Nanobody design against a PIN domain protein

The target was a PIN domain-containing protein from Candidatus Collierbacteria, possibly a single domain of it.

Target sequence: MVADKQLEFIVDSSVFIAYLLPDETLPHSITSVINKFIKNQADFIAPTILKYEIGNALKSSVKQKRVEAAEALEIFETFLEFPIHFLSPNYSKTLQLSIQHNLTFYDASYLCLAQEKKVKLLTLDKKLLACLPK

Starting nanobody: QVQLVESGGGLVQAGGSLRLSCAASGFTGTVWRMEWYRQAPGKEREGVAAIWSFGHGTRYADSVKGRFTISRDNAKNTVYLQMNSLKPEDTAVYYCNVDLPVPRRGLAAYWGQGTQVTVSA

The two are predicted to dock like this:
């Protein structure tokens, strides 16, 4: 009758950059989740800072001559077409988490949103991974 | 209408070589990622090699590293799989999979119909 609850993930910039500009092997578990998102079988949630992080990473990739400027723009325009749910975390809680875990405020925003929504955080960032419950 | 045409399969003796091609058409924009999968009789479909159109990323399954090479021709929206030192274990139907930009979705995946590769002892 009613389908099972849609899978939801908080996803940070490390996952998207690895998928969009892979210079390393992307883990199978991450690839599987991204494929579900592309097939509309999973929902991705992120704080709006994700857009800035992707933009900055693409700008850096052009500086490093990994991509041409026109290519970076095409990648960014396609990224903006992804149906990501952008939400704001509680900013006071985000500050508390950033101090507690010695994270940047921006990294803590992903952790905070994952805790608030009780949703799994997908990240390749080892500092963020270390903050996740087991 | 998006169309993927795989070619280059066939029968070859162990130790031999084949070159597979997958040509994508019927869309606007750049193919973002092309990947070869294979499925042997009685086994699940597995990823073999992938290439991204942007950056320099490639990926290979451990079973084919050093023997297979993936490459692309972006002007033709075509990806190639050079398969050297073929083994009977490489016998399978090989499928092309591509990611294409789609408005309001970002990317969507499309599959070809497959091409048979048979490696005799």
């Amino acid at each position: 009758m009613v389908a099972d609850k849609q899978l939801e993930f908080i996803v940070d910039s490390s996952v998207f950059i690895a998928y969009l500009l892979p210079d390393e092997t992307l883990p199978h578990s991450i690839t599987s989740v991204i494929n579900k998102f592309i097939k509309n079988q999973a929902d991705f949630i992120a704080p709006t800072i994700l857009k800035y992080e992707i933009g900055n990473a693409l700008k850096s990739s052009v500086k490093q001559k990994r991509v041409e400027a026109a290519e970076a723009l095409e990648i960014f325009e396609t990224f903006l077409e992804f149906p990501i749910h952008f939400l704001s975390p509680n900013y006071s809680k985000t500050l508390q988490l950033s101090i507690q875990h010695n994270l940047t405020f921006y990294d803590a925003s992903y952790l905070c949103l994952a805790q608030e929504k009780k949703v799994k955080l997908l990240t390749l960032d080892k500092k963020l991974l270390a903050c996740l419950p087991k | 209408q998006v169309q993927l045409v795989e070619s280059g399969g066939g029968l070859v003796q162990a130790g031999g070589s084949l070159r597979l091609s997958c040509a994508a058409s019927g869309f606007t924009g750049t193919v973002w990622r092309m990947e070869w999968y294979r499925q042997a009789p009685g086994k699940e479909r597995e990823g073999v090699a992938a290439i991204w159109s942007f950056g320099h990323g490639t990926r290979y399954a451990d079973s084919v590293k050093g023997r297979f090479t993936i490459s692309r021709d972006n002007a033709k929206n075509t990806v190639y799989l050079q398969m050297n030192s073929l083994k009977p274990e490489d016998t399978a139907v090989y499928y092309c999979n591509v990611d294409l930009p789609v408005p309001r979705r970002g990317l969507a995946a499309y599959w070809g119909q497959g091409t048979q590769v048979t490696v005799s002892a």

The site spanned helices and adjoining loops, mixing nonpolar and aromatic side chains (Y19, L20, P22, I38, I75, F82) with glutamates (E71, E74, E81). Numbering ran sequentially along each chain, without an antibody scheme. All structures were computed, and each outcome was read from a prediction model's rating of the interface, not measured.

1. G106L+L107F, in the binder's CDR3, was inferior by the score to the start, which remained the working design. Both substitutions added hydrophobic bulk, one at the expense of a flexible glycine. Neither design docked reliably, so contacts could not explain the result.

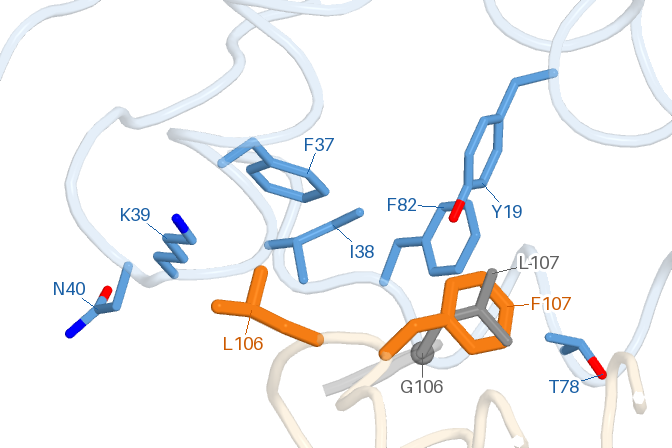
G106L+L107F, with old side chains gray, new ones orange, and target residues including Y19, I38 and F82 blue. Only one of the repeated predictions is pictured each time, with dashes for its possible hydrogen bonds; some don't hold up in repeat predictions, and the text doesn't count them.

2. F54R+P101T+L107W had a negative predicted effect. It put a charge in place of a CDR2 aromatic ring and, in CDR3, removed a proline and enlarged a leucine. The binder's placement stayed uncertain.

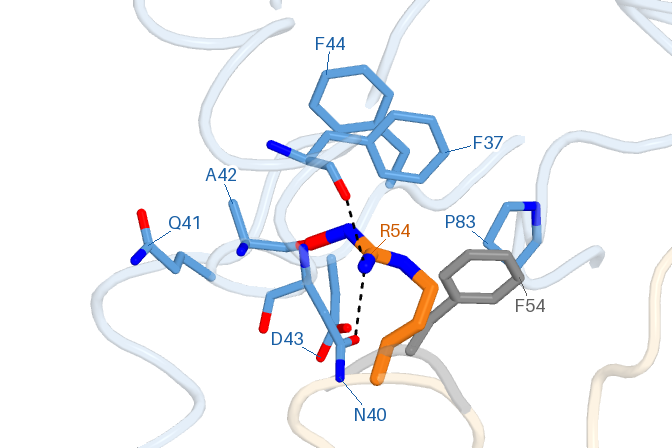
F54R with target F37, D43 and F44, the old binder overlaid on the new pose.

3. T30Y+W52Y scored as inferior to the start. Tyrosine replaced a small polar residue in CDR1 and a larger ring in CDR2, without yielding a credible complex.

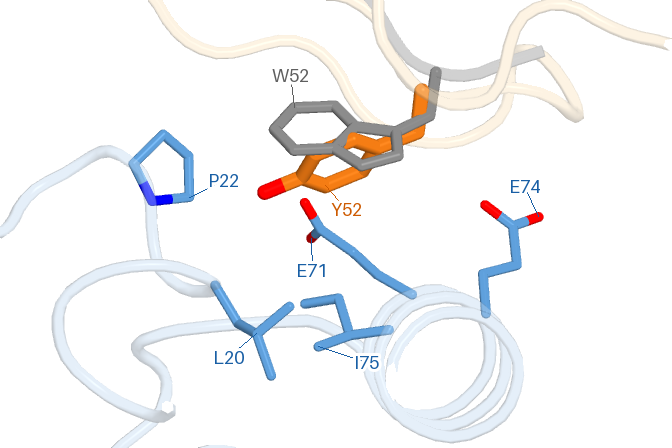
W52Y with target L20, P22 and I75, the old binder overlaid on the new pose.

4. For W52D+P101A+R104I the predicted effect was negative. The CDR2 tryptophan became a small acid, while CDR3 lost a proline and a positive charge. There was no dependable interface to interpret.

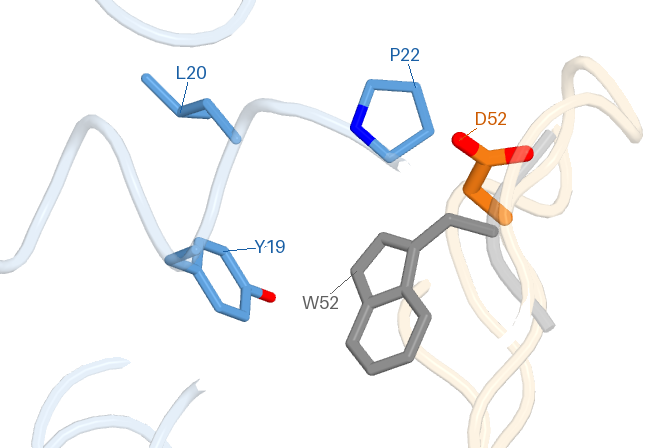
W52D with target Y19, L20 and P22.

5. R104K+R105I was inferior by the score. It kept one CDR3 charge as lysine and exchanged its neighbour for a branched hydrocarbon, and the docking remained unresolved.

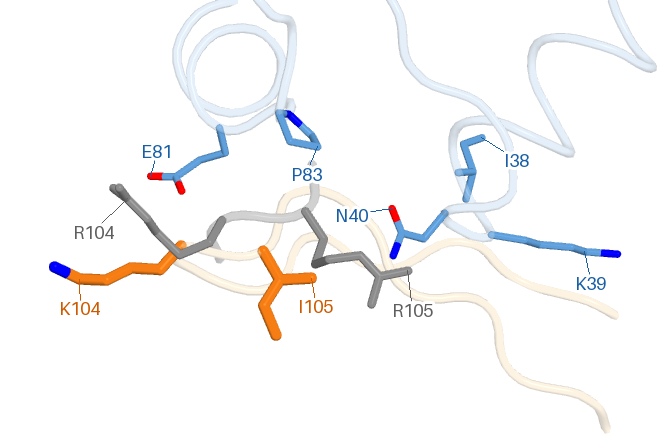
R104K+R105I with target I38, E81 and P83.

6. G55D+R105N had a negative predicted effect. An acid replaced a CDR2 glycine and an amide replaced a CDR3 arginine, making the binder less positive, again with no settled placement.

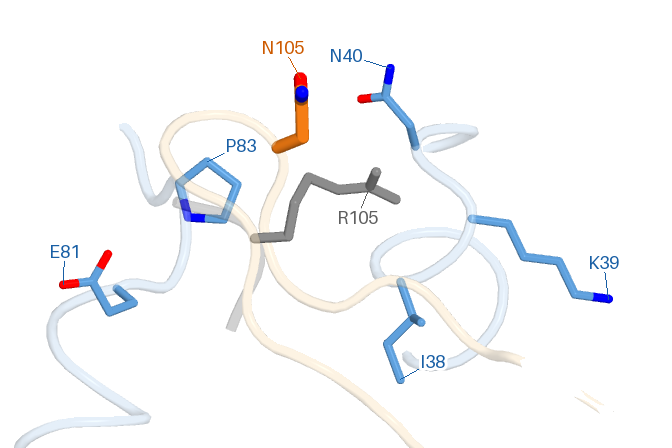
R105N with target I38, N40 and E81.

7. F54S+D99L+P101K was far superior by the score and became the working design. A defined pose emerged, in which S54 of CDR2 hydrogen-bonded to target E74 and K101 of CDR3 formed a salt bridge with target E81. A hydroxyl and an amine plausibly suited these helical glutamates. Binder L99 made no consistent contact, though it may have reshaped CDR3. Credit could not be assigned to any one substitution.

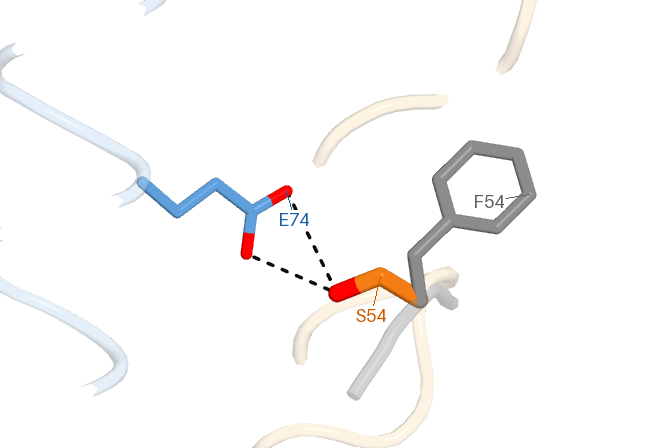
F54S with target E74, the old binder overlaid on the new pose.

8. G47A+W52N+K101V had a large negative predicted effect. Binder W52 had rested against target P22, E71 and I75, and K101 had paired with target E81, whereas framework G47 had no lasting contact. The variant lost its defined pose, perhaps because asparagine covered less surface than tryptophan and valine could not form a salt bridge.

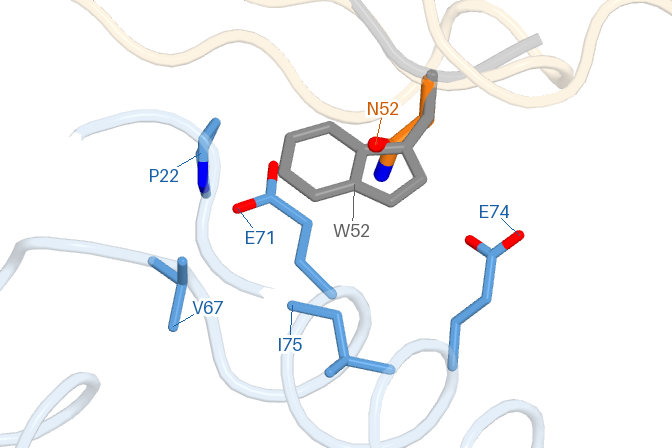
W52N overlaid on the earlier pose, with target P22, E71 and I75.

9. S54A+G106N was far inferior to the working design by the score. Alanine removed the hydroxyl that bonded to target E74, and asparagine added a side chain where glycine had grazed target Y19, I38 and F82. Either might explain why the binder no longer docked convincingly.

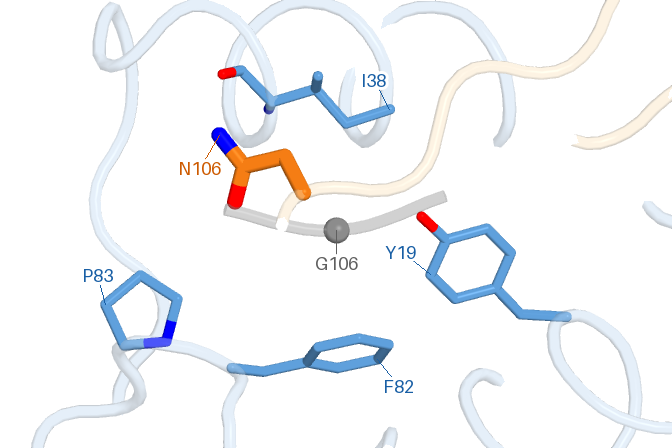
G106N overlaid on the earlier pose, with target Y19, I38 and F82.

10. The predicted effect of A108E+A109I was positive, and both substitutions entered the working design. In CDR3, A108 had only brushed target I38, and A109 had made no regular contact. Now E108 packed against I38, I109 against target Y19, and binder W111 against target T25. The longer side chains apparently reached surface that alanine could not.

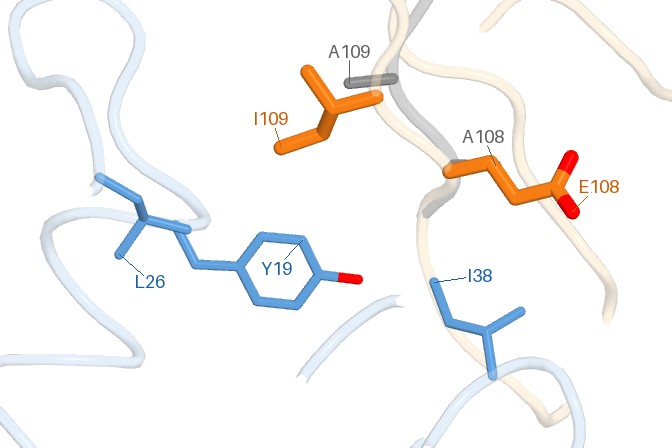
A108E+A109I with target Y19, L26 and I38.

11. R105K+G106S was far inferior by the score. Binder R105 had hydrogen-bonded to the backbone of target F37 and I38 and lain along I38 and N40, with G106 skimming the surface beside it. No reliable pose survived. Lysine kept the charge, so the trouble may have been the loss of arginine's hydrogen-bonding geometry or of glycine's backbone freedom.

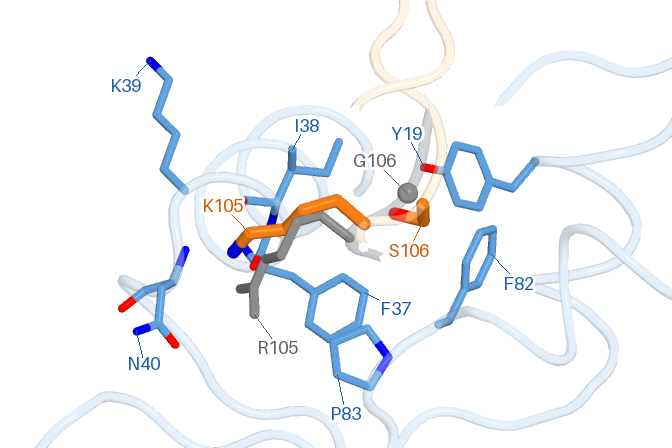
R105K+G106S overlaid on the earlier pose, with target F37, I38, N40 and F82.

12. W52L+R104D had a strongly negative predicted effect. Binder W52 had hydrogen-bonded to target E71 and covered E71, E74 and I75, while R104 lightly touched target E81 and P83. Leucine lacked both the ring and its donor, and aspartate may have been repelled by E81, but the variant was too uncertainly placed to tell.

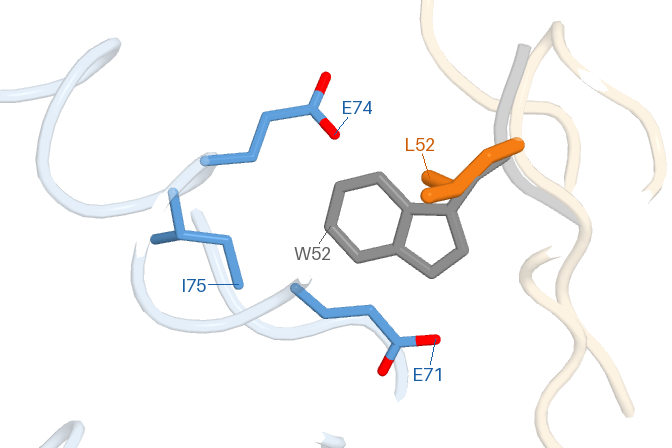
W52L overlaid on the earlier pose, with target E71, E74 and I75.

13. By the score, S54T+L107F was far inferior. Binder S54 had bonded to target E74, and L107 had sat against target Y19 and T78, its backbone hydrogen-bonded to Y19. The defined pose disappeared. Since the hydroxyl and the hydrophobic character were both preserved, a poorer steric fit seemed a possible cause.

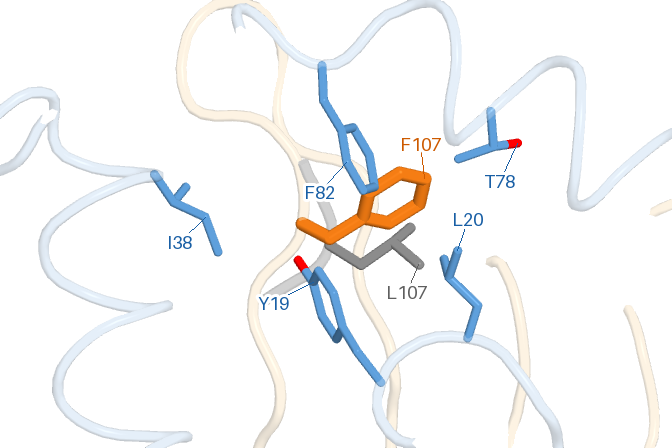
L107F overlaid on the earlier pose, with target Y19, T78 and F82.

14. S54F+E108A, restoring two starting residues, was superior by the score and became the working design. Binder F54 traded serine's hydrogen bond for packing across target E71, E74 and I75, while A108 kept only a light touch on target I38. The pose shifted: binder W32 moved its packing from target E74 to L20, R33 switched its hydrogen bond from the L20 backbone to that of Y19, and W52 bonded to the L20 backbone. Serine was therefore dispensable here, suggesting that D99L, P101K or both had mattered in design 7.

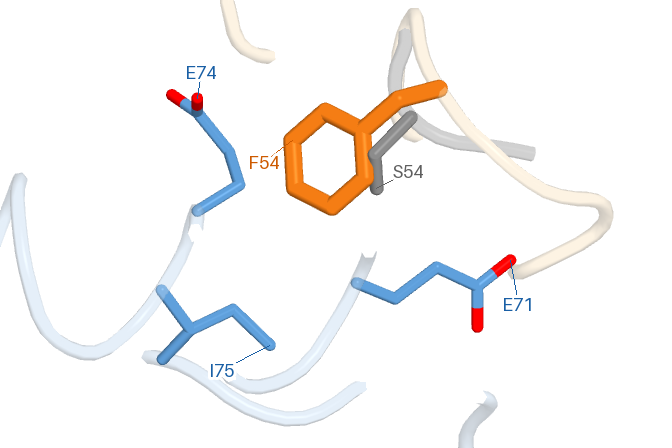
S54F with target E71, E74 and I75, the old binder overlaid on the new pose.

15. A108E+I109A was about level by the score, and the working design stood. Alanine gave up the packing of binder I109 against target I38 and K39, which E108 only skimmed. As the pose moved, binder W32 and W52 lost hydrogen bonds to target E74 and L20, respectively, but R33 returned to the L20 backbone and, with A50, met target P22. Those gains may have offset the losses.

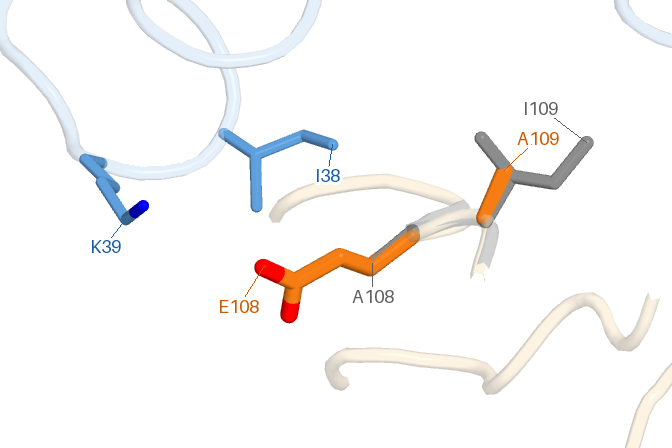
A108E+I109A with target I38 and K39, the old binder overlaid on the new pose.

16. V102Y+L107F had a large negative predicted effect. Binder Y102 lost valine's marginal contact with target E81. F107 kept leucine's packing on target T78 and F82 and also reached L20 and I38, while binder L99 met target Y19. However, W32 in CDR1 left target L20 to pack against E74 and lost its hydrogen bonds to E74 and T78. The extra packing may have come at the cost of that CDR1 anchor.

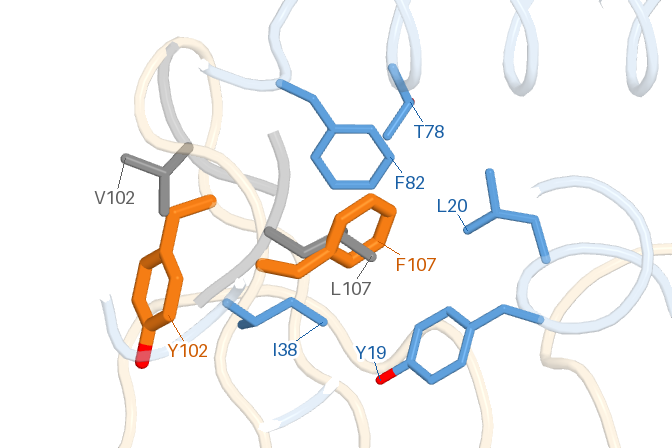
V102Y+L107F with target L20, I38, T78 and F82.

17. R104H+R105S+G106P was far inferior by the score. The backbone of each original residue had hydrogen-bonded to target E81. Afterwards H104 and S105 had no stable contact, and P106, which lacked a backbone NH, leaned on target I38 and F82. In the shifted pose, binder R45, R59 and L99 met target H28, E24 and Y19, but W32 again lost its hydrogen bonds and its L20 packing. The new contacts seemingly could not compensate.

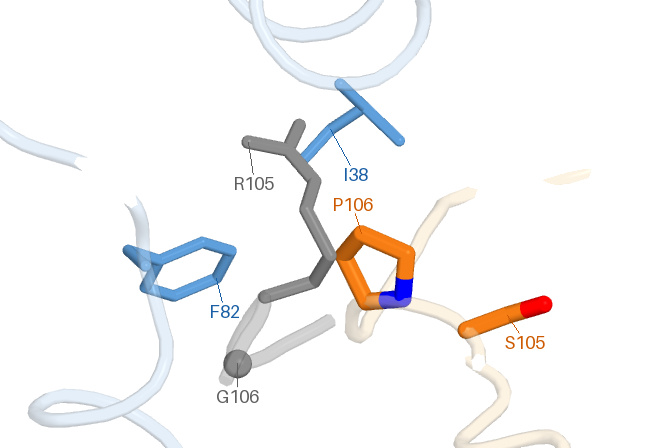
R105S+G106P with target I38 and F82, the old binder overlaid on the new pose.

The best overall was design 14, which differed from the start by D99L+P101K+A109I. It was far superior to the start by the score, and its interface was predicted with moderate confidence.

Final nanobody: QVQLVESGGGLVQAGGSLRLSCAASGFTGTVWRMEWYRQAPGKEREGVAAIWSFGHGTRYADSVKGRFTISRDNAKNTVYLQMNSLKPEDTAVYYCNVLLKVPRRGLAIYWGQGTQVTVSA

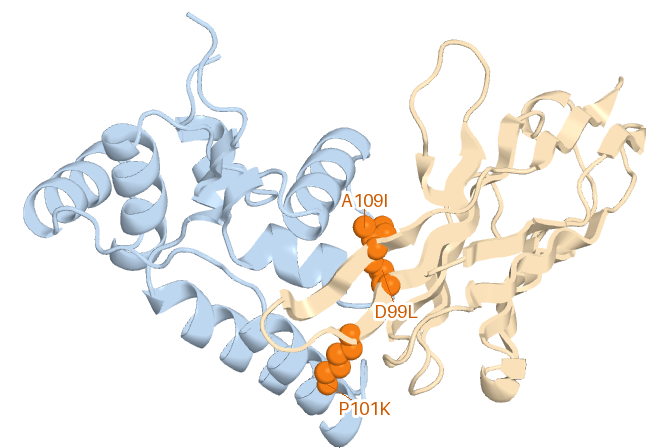
The final complex, with the target pale blue, the binder pale orange and side chains differing from the start as orange spheres.

The predictions favored aromatic side chains in CDR1 and CDR2: W32 against target L20, I75 and T78, W52 against L20 to P22, and F54 across E71, E74 and I75. Binder R33 and R59 hydrogen-bonded to the target backbone around Y19, and framework Y37 and E44 reached target T31 and H28. In CDR3 they favored lysine at 101, finally paired with target E74, and an R104–R105–G106 segment presenting its backbone to target E81. Aliphatic L107 covered target T78 and F82, while I109, on target I38 and K39, appeared more negotiable.

The predictions argued against replacing binder W52 or G106, altering R104 or R105, or putting an aromatic ring at 107. Every design that did so was inferior, although each carried other substitutions, so these remained recurring patterns rather than isolated effects.